Client: The target is an N-acetylmuramoyl-L-alanine amidase domain-containing protein from Pseudomonadota, possibly just one domain of it. Its sequence is: MSIPSSWMPNATIARVILHWTAGAHKATDFDRQHYHLLIEDDGKLIRGIPTIDLNSLPRARSGYAAHTLNCNTGSIGVSMCAMAGAIERPFKAGTQPLTKAQWDAASQAVAELCRRYTIPVGPRTVLSHAEVQANLGIQQRGKWDIAKLPFDPAFDTPRECGDRFRAEVIAKLGR

The starting binder is a nanobody: QVQLQESGGGLVQPGGSLRLSCAASGTIISTSFMGWYRQAPGKERELVASIYPLDYINYAESVEGRFTISRDNVKNTLYLQMNSLKPEDTAMYYCRDKLSGSWGQGTQVTVSS

Predicted complex (target, then binder):
């Protein structure tokens, strides 16, 4: 599924940050208030309530998507609707595990955003919330989206999950 | 059944070089998510380098510029060229296929004067 062009207004954007909602497989109105784009369990794209231009550089405007502490300006928030009831240690996926369909739809959508906004694909520009502290030096409050892929469980660190995601975005850009 | 066999470890002086090999069967290296990991005594196993489909390659910061991951798709073999070795590189080195979750048994690298 392609992102409708009306969802991608003119803006100056430096990053895409990948999230999960920690919620149900279908987007709620609460979820939609915090992200620009949401992805349901079957790969369906849901428009967030804040528009991308509200997070534009050089300064986020009133009503912006607040998805990443101290890292919202210049950042598009993309969230996969999943992981309600998940426990990080020991890992339990909960009742709403992240699906491969969501993950594949997310890499496709992020490729389209990177093309639209001229965002290079690298660890500082296409990254998960769990990677923000390590990659950007911005303190986070123990966020672990995306440190584990329930459908491929050998991917169990933020970096390795992020590296896979970036590889898949690059593959989608080359199509 | 995925099987991974590492070879090429040994004792080498600081500044020296080694090339590790990982012969694979039961998986196709070119379409999988492959990596080299290492474990020093008393430490957690850590990622050293990875090569994912379409030659998407990543290195640990501590080895970037010194180590090179590669593969031979005809021989179905993963490689790690290790140059400018330091005592801190001393560890057991493991090959991993991330799709199956399988590990090799490891090959020891010891860097000592």
């Amino acid at each position: 599924m392609s992102i409708p062009s009306s969802w991608m207004p003119n803006a100056t954007i430096a990053r895409v940050i990948l999230h999960w909602t920690a919620g149900a497989h279908k987007a709620t109105d609460f979820d939609r208030q915090h992200y620009h784009l949401l992805i349901e369990d079957d790969g369906k794209l849901i428009r967030g309530i804040p528009t991308i231009d509200l997070n534009s550089l050089p300064r986020a405007r009133s009503g912006y998507a607040a998805h990443t502490l101290n890292c919202n300006t210049g950042s598009i928030g993309v969230s996969m609707c999943a992981m309600a009831g998940a426990i990080e240690r020991p890992f339990k996926a909960g009742t709403q595990p992240l699906t491969k369909a969501q993950w594949d739809a997310a890499s496709q959508a992020v490729a389209e955003l990177c093309r639209r906004y001229t965002i290079p694909v690298g660890p500082r520009t296409v990254l998960s919330h769990a990677e923000v502290q390590a990659n950007l030096g911005i303190q986070q409050r123990g966020k672990w989206d995306i440190a584990k892929l329930p459908f491929d469980p050998a991917f169990d660190t933020p970096r390795e999950c992020g590296d896979r995601f970036r590889a898949e975005v690059i593959a989608k850009l080359g199509r | 059944q995925v099987q991974l066999q590492e070879s090429g470890g040994g004792l080498v002086q600081p500044g020296g070089s080694l090339r590790l090999s990982c012969a694979a069967s039961g998986t196709i290296i070119s379409t999988s998510f492959m990596g080299w990991y290492r474990q020093a005594p008393g430490k957690e196993r850590e990622l050293v380098a990875s090569i994912y489909p379409l030659d998407y390659i990543n290195y640990a910061e501590s080895v970037e510029g010194r180590f090179t991951i590669s593969r031979d798709n005809v021989k179905n073999t993963l490689y790690l060229q290790m140059n400018s070795l330091k005592p801190e590189d001393t560890a057991m080195y493991y090959c991993r296929d991330k799709l199956s979750g399988s590990w090799g048994q490891g090959t020891q690298v010891t860097v000592s004067s």

Where is the site?

Consultant: It covers a helical stretch of the target from Arg159 to Ala171, along with nearby loop residues including Asp152, Ala154 and Phe155. Numbering is sequential along each chain, including the nanobody. All structures and binding effects here are predicted by computation, not measured. Each design is compared with its parent, the best one so far.

Client: What does Tyr56His do? The binder's Tyr56, in CDR2, lies against target Asp163, Arg166, Ala167 and Ile170.

Consultant: The design ranks far lower than the parent, and the nanobody can no longer be placed reliably. Histidine's smaller, more polar ring probably covers that stretch of helix less well.

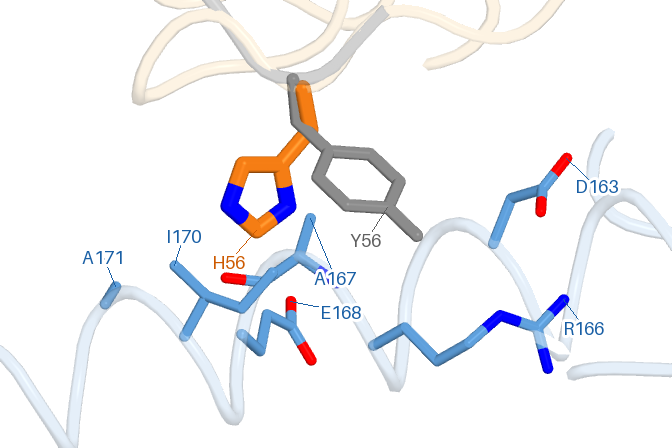
Tyr56His overlaid on the parent's pose near Asp163, Arg166, Ala167 and Ile170, with the old side chain gray, the new one orange and target residues blue. Throughout, dashed lines are the polar contacts of just the one model drawn; some don't hold up in repeat predictions, and the text doesn't count them.

Client: What about Tyr56Pro with Asn58Ile? The binder's Asn58, also in CDR2, rests against target Asp163.

Consultant: The pair scores far below the parent, with no dependable binding arrangement. Proline removes the aromatic ring and constrains the backbone, while isoleucine offers a carboxylate no polar partner. Either could be responsible.

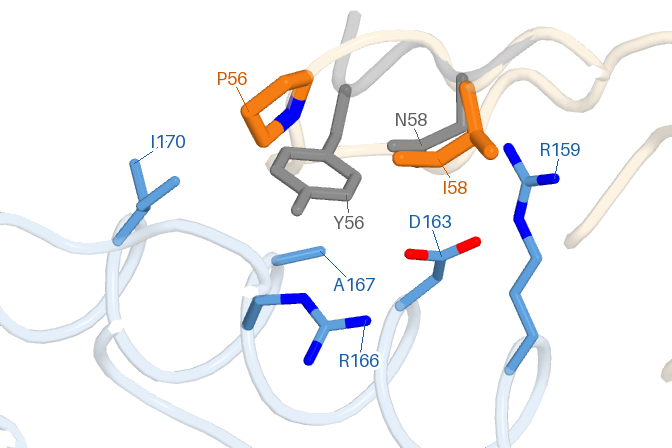
Tyr56Pro and Asn58Ile overlaid on the parent's pose, with target Arg159, Asp163, Arg166, Ala167 and Ile170.

Client: In CDR3, Arg96 only grazes target Ala154. How does Arg96Leu fare?

Consultant: It is expected to reduce affinity sharply, and the modelled complex becomes uncertain. So light a contact doesn't explain that. The arginine may support the binder's own structure, or its charge may suit the acidic residues of the site.

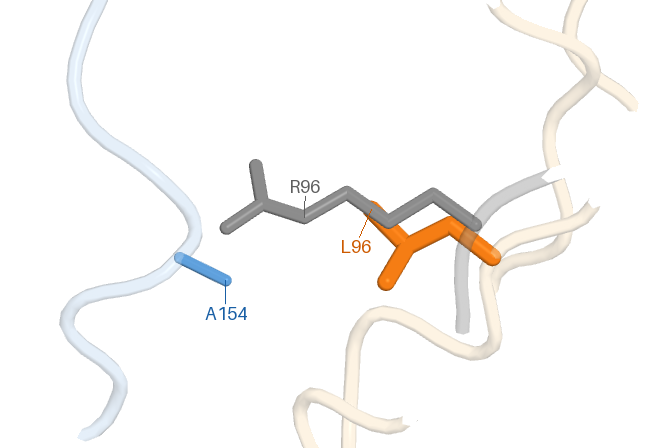
Arg96Leu beside target Ala154.

Client: Suppose the residue against target Asp163 changes by itself, as Asn58Gln?

Consultant: That ranks about level with the parent, so it isn't kept. Glutamine leans on Asp163 as asparagine does, and the longer reach of its amide seems to add nothing.

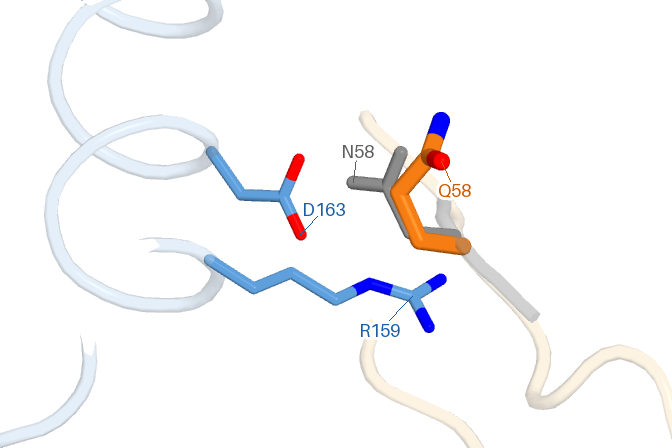
Asn58Gln with target Arg159 and Asp163.

Client: And Tyr56Val, replacing the ring that lies along the target helix?

Consultant: It scores far below the parent and yields no trustworthy placement. Valine is hydrophobic, but probably too short to span the surface from Asp163 to Ile170.

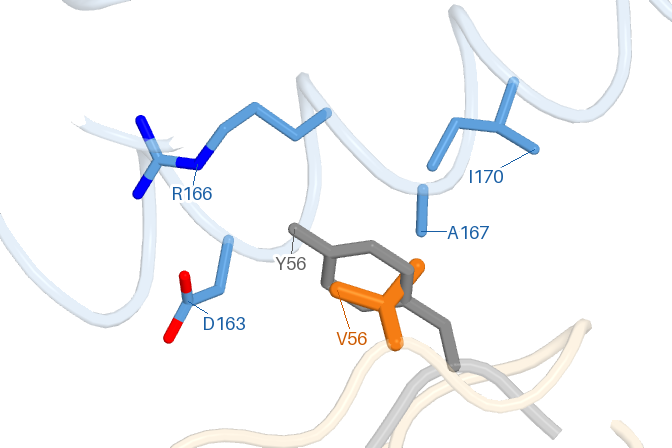
Tyr56Val with target Asp163, Arg166, Ala167 and Ile170.

Client: Leucine is longer. What does Tyr56Leu do against that same surface?

Consultant: A large reduction in affinity is expected, and how the chains meet is again unclear. Greasy bulk apparently cannot stand in for tyrosine's broad, flat ring and polar tip. The starting nanobody remains the parent.

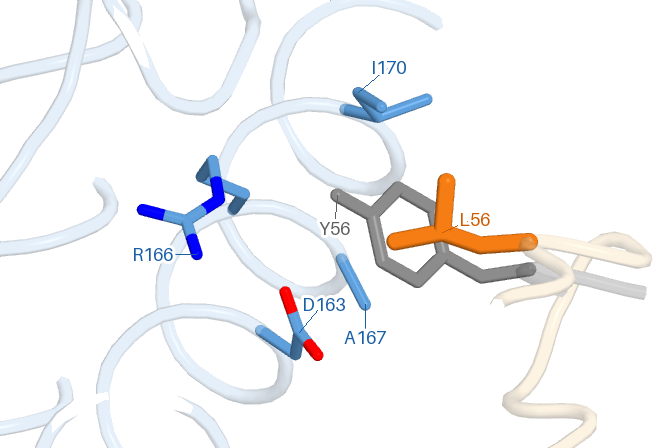
Tyr56Leu with target Asp163, Arg166, Ala167 and Ile170.

Client: In CDR1, Phe33 sits against target Phe155 and Arg164. What happens with Phe33Tyr?

Consultant: This design ranks higher and becomes the parent. The ring keeps both contacts, and the tyrosine gains a hydrogen bond to target Glu168. The likely advantage is that its hydroxyl reaches a carboxylate without disturbing the existing packing.

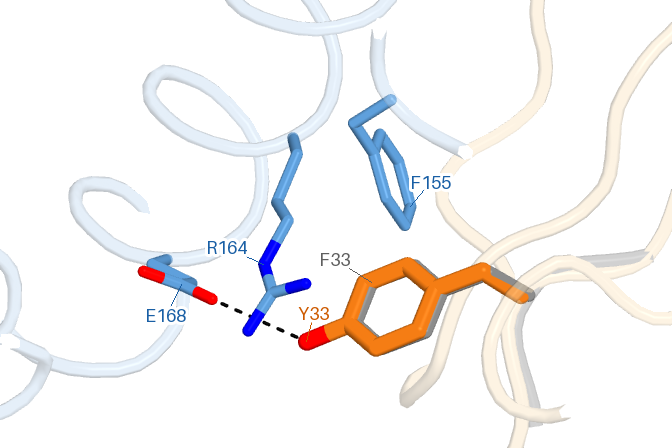
Phe33Tyr with target Phe155, Arg164 and Glu168.

Client: With Tyr33 in place, how does Tyr56Leu do? Tyr56 still touches target Asp163, Arg166, Ala167 and Ile170.

Consultant: It ranks far lower than the new parent. This time the contacts can be read: leucine holds on to Ala167 and Ile170 but loses Asp163 and Arg166. Elsewhere, the binder's Lys98 loses its hydrogen bond to the backbone of target Ala154. Leucine seems to serve only the nonpolar half of the patch that tyrosine covers.

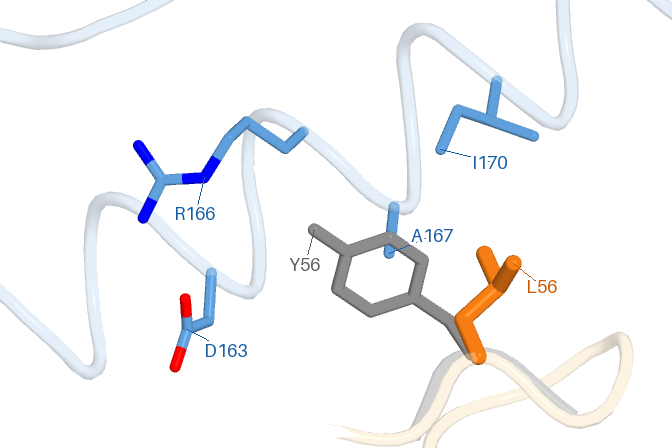
Tyr56Leu in the Tyr33 parent, with target Asp163, Arg166, Ala167 and Ile170.

Client: What about Tyr33Glu with Tyr56Gln? These replace the ring by target Phe155, Arg164 and Glu168 and the ring along the helix.

Consultant: Together they are expected to reduce affinity greatly, and no credible complex emerges. Both aromatic surfaces are gone, and the glutamate could be repelled by Glu168. Their separate effects can't be told apart.

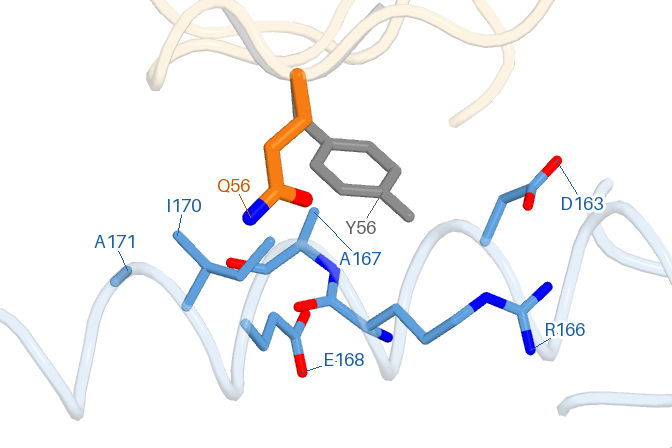
The Tyr56Gln edit of this pair overlaid on the parent's pose, with target Asp163, Arg166, Ala167 and Ile170.

Client: Leu99, in CDR3, just brushes target Asp152 and Arg164. What does Leu99His give?

Consultant: It scores far below the parent. The histidine makes no lasting contact with the target, but losing such faint contacts hardly accounts for the drop. Leucine may help hold CDR3 in shape.

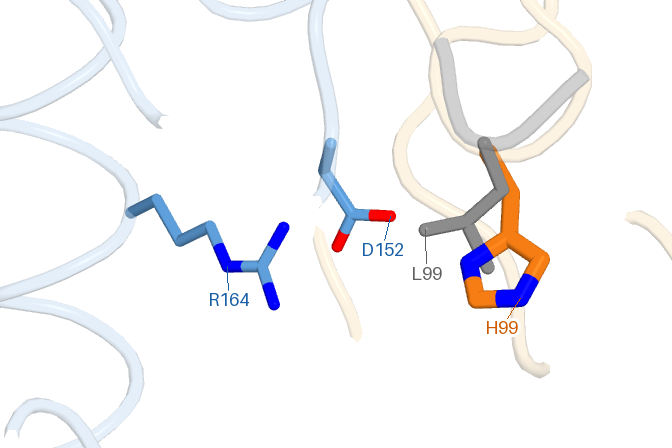
Leu99His with target Asp152 and Arg164.

Client: Tyr52, in CDR2, nestles against target Phe155, Asp163, Arg164 and Ala167. How about Tyr52Glu?

Consultant: The design ranks far lower, with the nanobody's position left unresolved. Although glutamate might pair with Arg164, it gives up a ring that bridges the target's loop and helix, and it brings negative charge near Asp163. Both probably count against it.

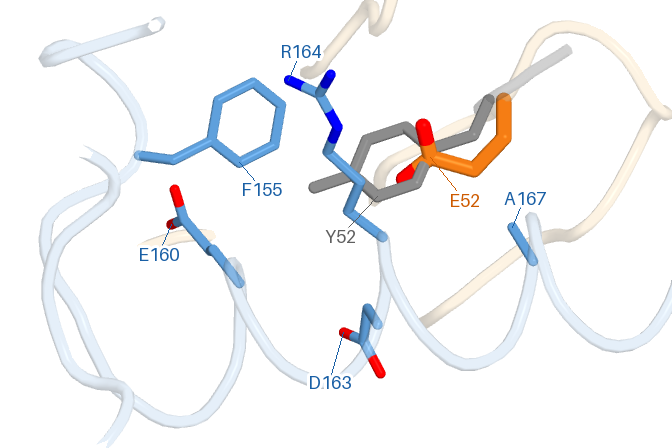
Tyr52Glu overlaid on the parent's pose, with target Phe155, Glu160, Asp163, Arg164 and Ala167.

Client: And Tyr33Trp with Tyr56Glu? Tyr33 is the one bonded to target Glu168, and Tyr56 covers the patch from Asp163 to Ile170.

Consultant: That combination scores far below the parent and gives no reliable arrangement. Tryptophan lacks the hydroxyl and may be too bulky, while glutamate puts an acid near Asp163. Since other replacements of Tyr56 do so poorly alone, this says little about tryptophan itself.

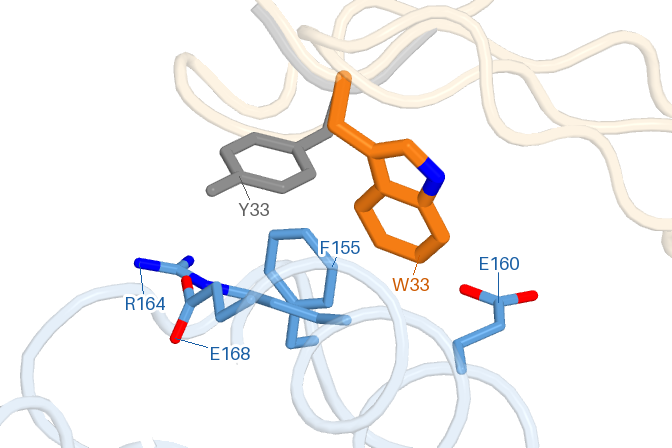
The Tyr33Trp edit of this pair overlaid on the parent's pose, with target Phe155, Glu160, Arg164 and Glu168.

Client: What does Tyr52Asp do, where the ring meets target Phe155, Asp163, Arg164 and Ala167?

Consultant: It is expected to reduce affinity steeply, and the docking is uncertain. Aspartate has the same charge as glutamate and even less reach, so lost packing and repulsion are again plausible causes.

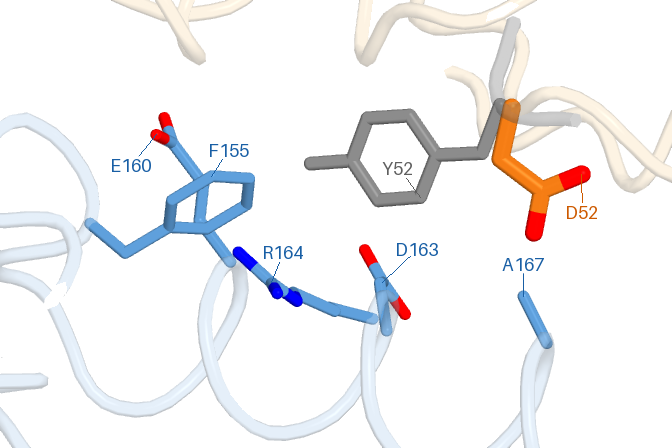
Tyr52Asp overlaid on the parent's pose, with target Phe155, Glu160, Asp163, Arg164 and Ala167.

Client: Asn58 still leans on target Asp163. What comes of Asn58Ser?

Consultant: It scores above the parent and is carried forward alongside Tyr33. Serine forms a hydrogen bond to Asp163, where asparagine and glutamine merely touch it, so a short hydroxyl probably has the better geometry here. The gain comes even though the binder's Lys98 loses its hydrogen bond to the target's Ala154 backbone, which suggests that bond is dispensable.

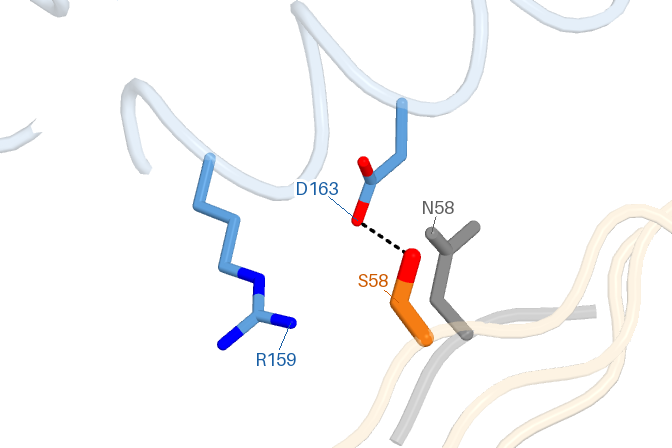
Asn58Ser with target Arg159 and Asp163.

Client: What about Tyr52Asp with Leu54Glu? Tyr52 bridges the target's loop and helix, and Leu54, also in CDR2, touches target Ala171.

Consultant: The pair ranks far lower, and no convincing placement is found. Tyr52Asp alone already causes a large drop in the earlier parent. Glutamate looks ill suited to a nonpolar neighbor like Ala171, but this design can't establish that.

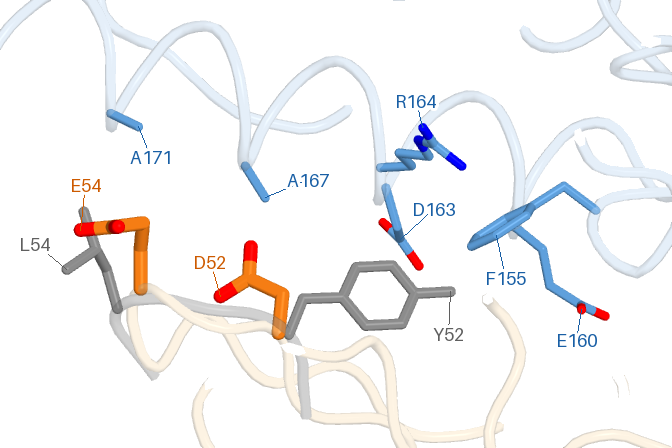
Tyr52Asp and Leu54Glu overlaid on the parent's pose, with target Phe155, Asp163, Arg164, Ala167 and Ala171.

Client: Ile28, in CDR1, has no persistent contact with the target. Does Ile28Thr matter?

Consultant: The design scores about the same as the parent, which stays in place. Threonine doesn't engage the target either, so the position appears to lie outside the interface.

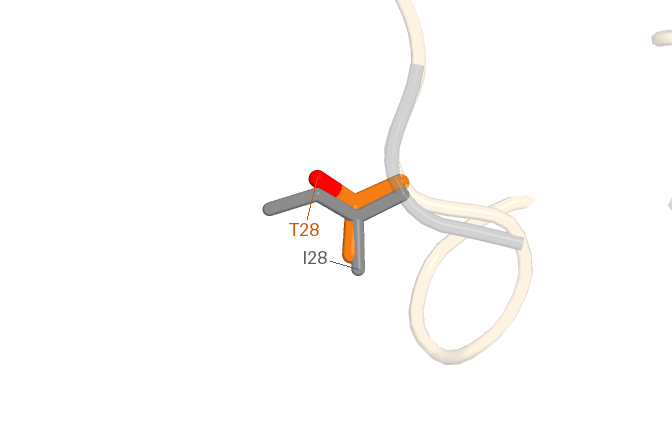
Ile28Thr, with no target residue close enough to be drawn.

Client: And Ile28Thr together with Leu54Val, changing the residue that touches target Ala171?

Consultant: This is expected to enhance affinity, and the design becomes the parent with both edits. Thr28 stays clear of the target, while Val54 touches Ala167 and Ile170 as well as Ala171. Because Ile28Thr alone makes no clear difference, the valine probably deserves the credit. Its compact, branched side chain seems to fit this nonpolar patch more snugly than leucine.

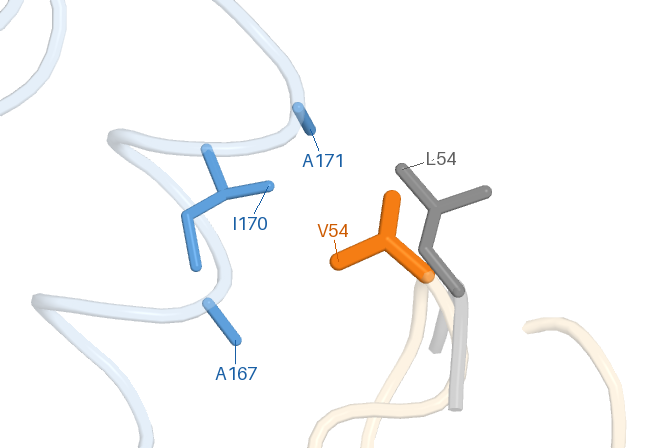
The Leu54Val edit of this pair with target Ala167, Ile170 and Ala171.

Client: How about Tyr52Lys with Tyr56Leu? In this parent, Tyr52 touches target Phe155, Asp163 and Arg164, and Tyr56 adds a hydrogen bond to Arg166 to its usual contacts.

Consultant: It ranks far lower, without a dependable model of the complex. Lysine might pair with Asp163, but it lacks a ring and sits near the positive Arg164. Tyr56Leu is costly by itself in earlier parents, so lysine's share is unknown.

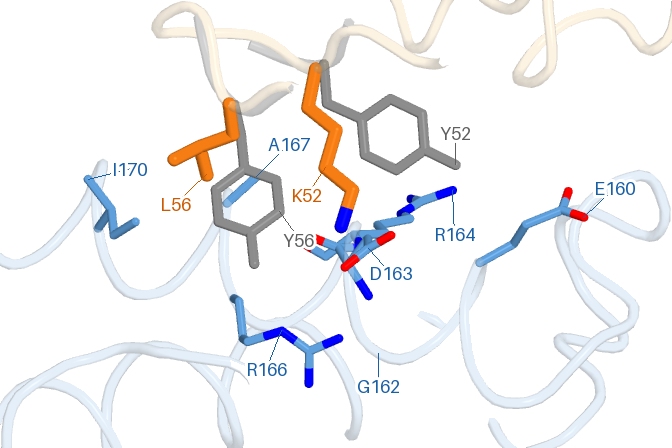
Tyr52Lys and Tyr56Leu overlaid on the parent's pose, with target Asp163, Arg164, Arg166, Ala167 and Ile170.

Client: Which design is best overall?

Consultant: The one carrying Ile28Thr, Phe33Tyr, Leu54Val and Asn58Ser. It ranks far higher than the starting nanobody, and its interface is predicted with confidence. Its sequence is: QVQLQESGGGLVQPGGSLRLSCAASGTTISTSYMGWYRQAPGKERELVASIYPVDYISYAESVEGRFTISRDNVKNTLYLQMNSLKPEDTAMYYCRDKLSGSWGQGTQVTVSS

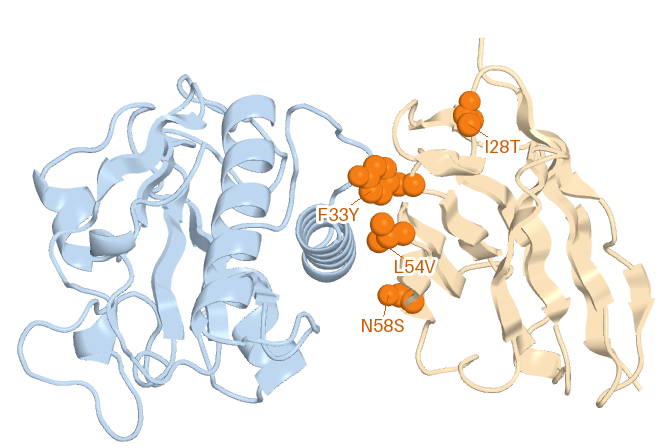
The whole final complex, with the target pale blue, the binder pale orange and the side chains that differ from the start as orange spheres.

Client: So what does this target want from a binder?

Consultant: The predictions favor a set of tyrosines against the helix and its neighboring loop. The binder's Tyr56 covers target Asp163, Arg166, Ala167 and Ile170 and hydrogen-bonds to Arg166. Tyr52 meets Phe155, Asp163 and Arg164, while Tyr33 lies against Phe155 and Arg164 and bonds to Glu168. Around these rings, small side chains are preferred: a branched, nonpolar valine at binder position 54 for the Ala167, Ile170 and Ala171 patch, and a serine hydroxyl at 58 for Asp163.

Target Glu160 is held by a salt bridge from the binder's Lys98, a hydrogen bond from framework Tyr37 and packing from framework Leu47, though no design tests those positions. Binder position 28 tolerates either isoleucine or threonine.

The predictions argue against putting an acid at 52 or trading Tyr56 for a smaller ring or an aliphatic side chain. They also favor keeping Arg96 and Leu99, whose light contacts understate the predicted cost of the replacements tried.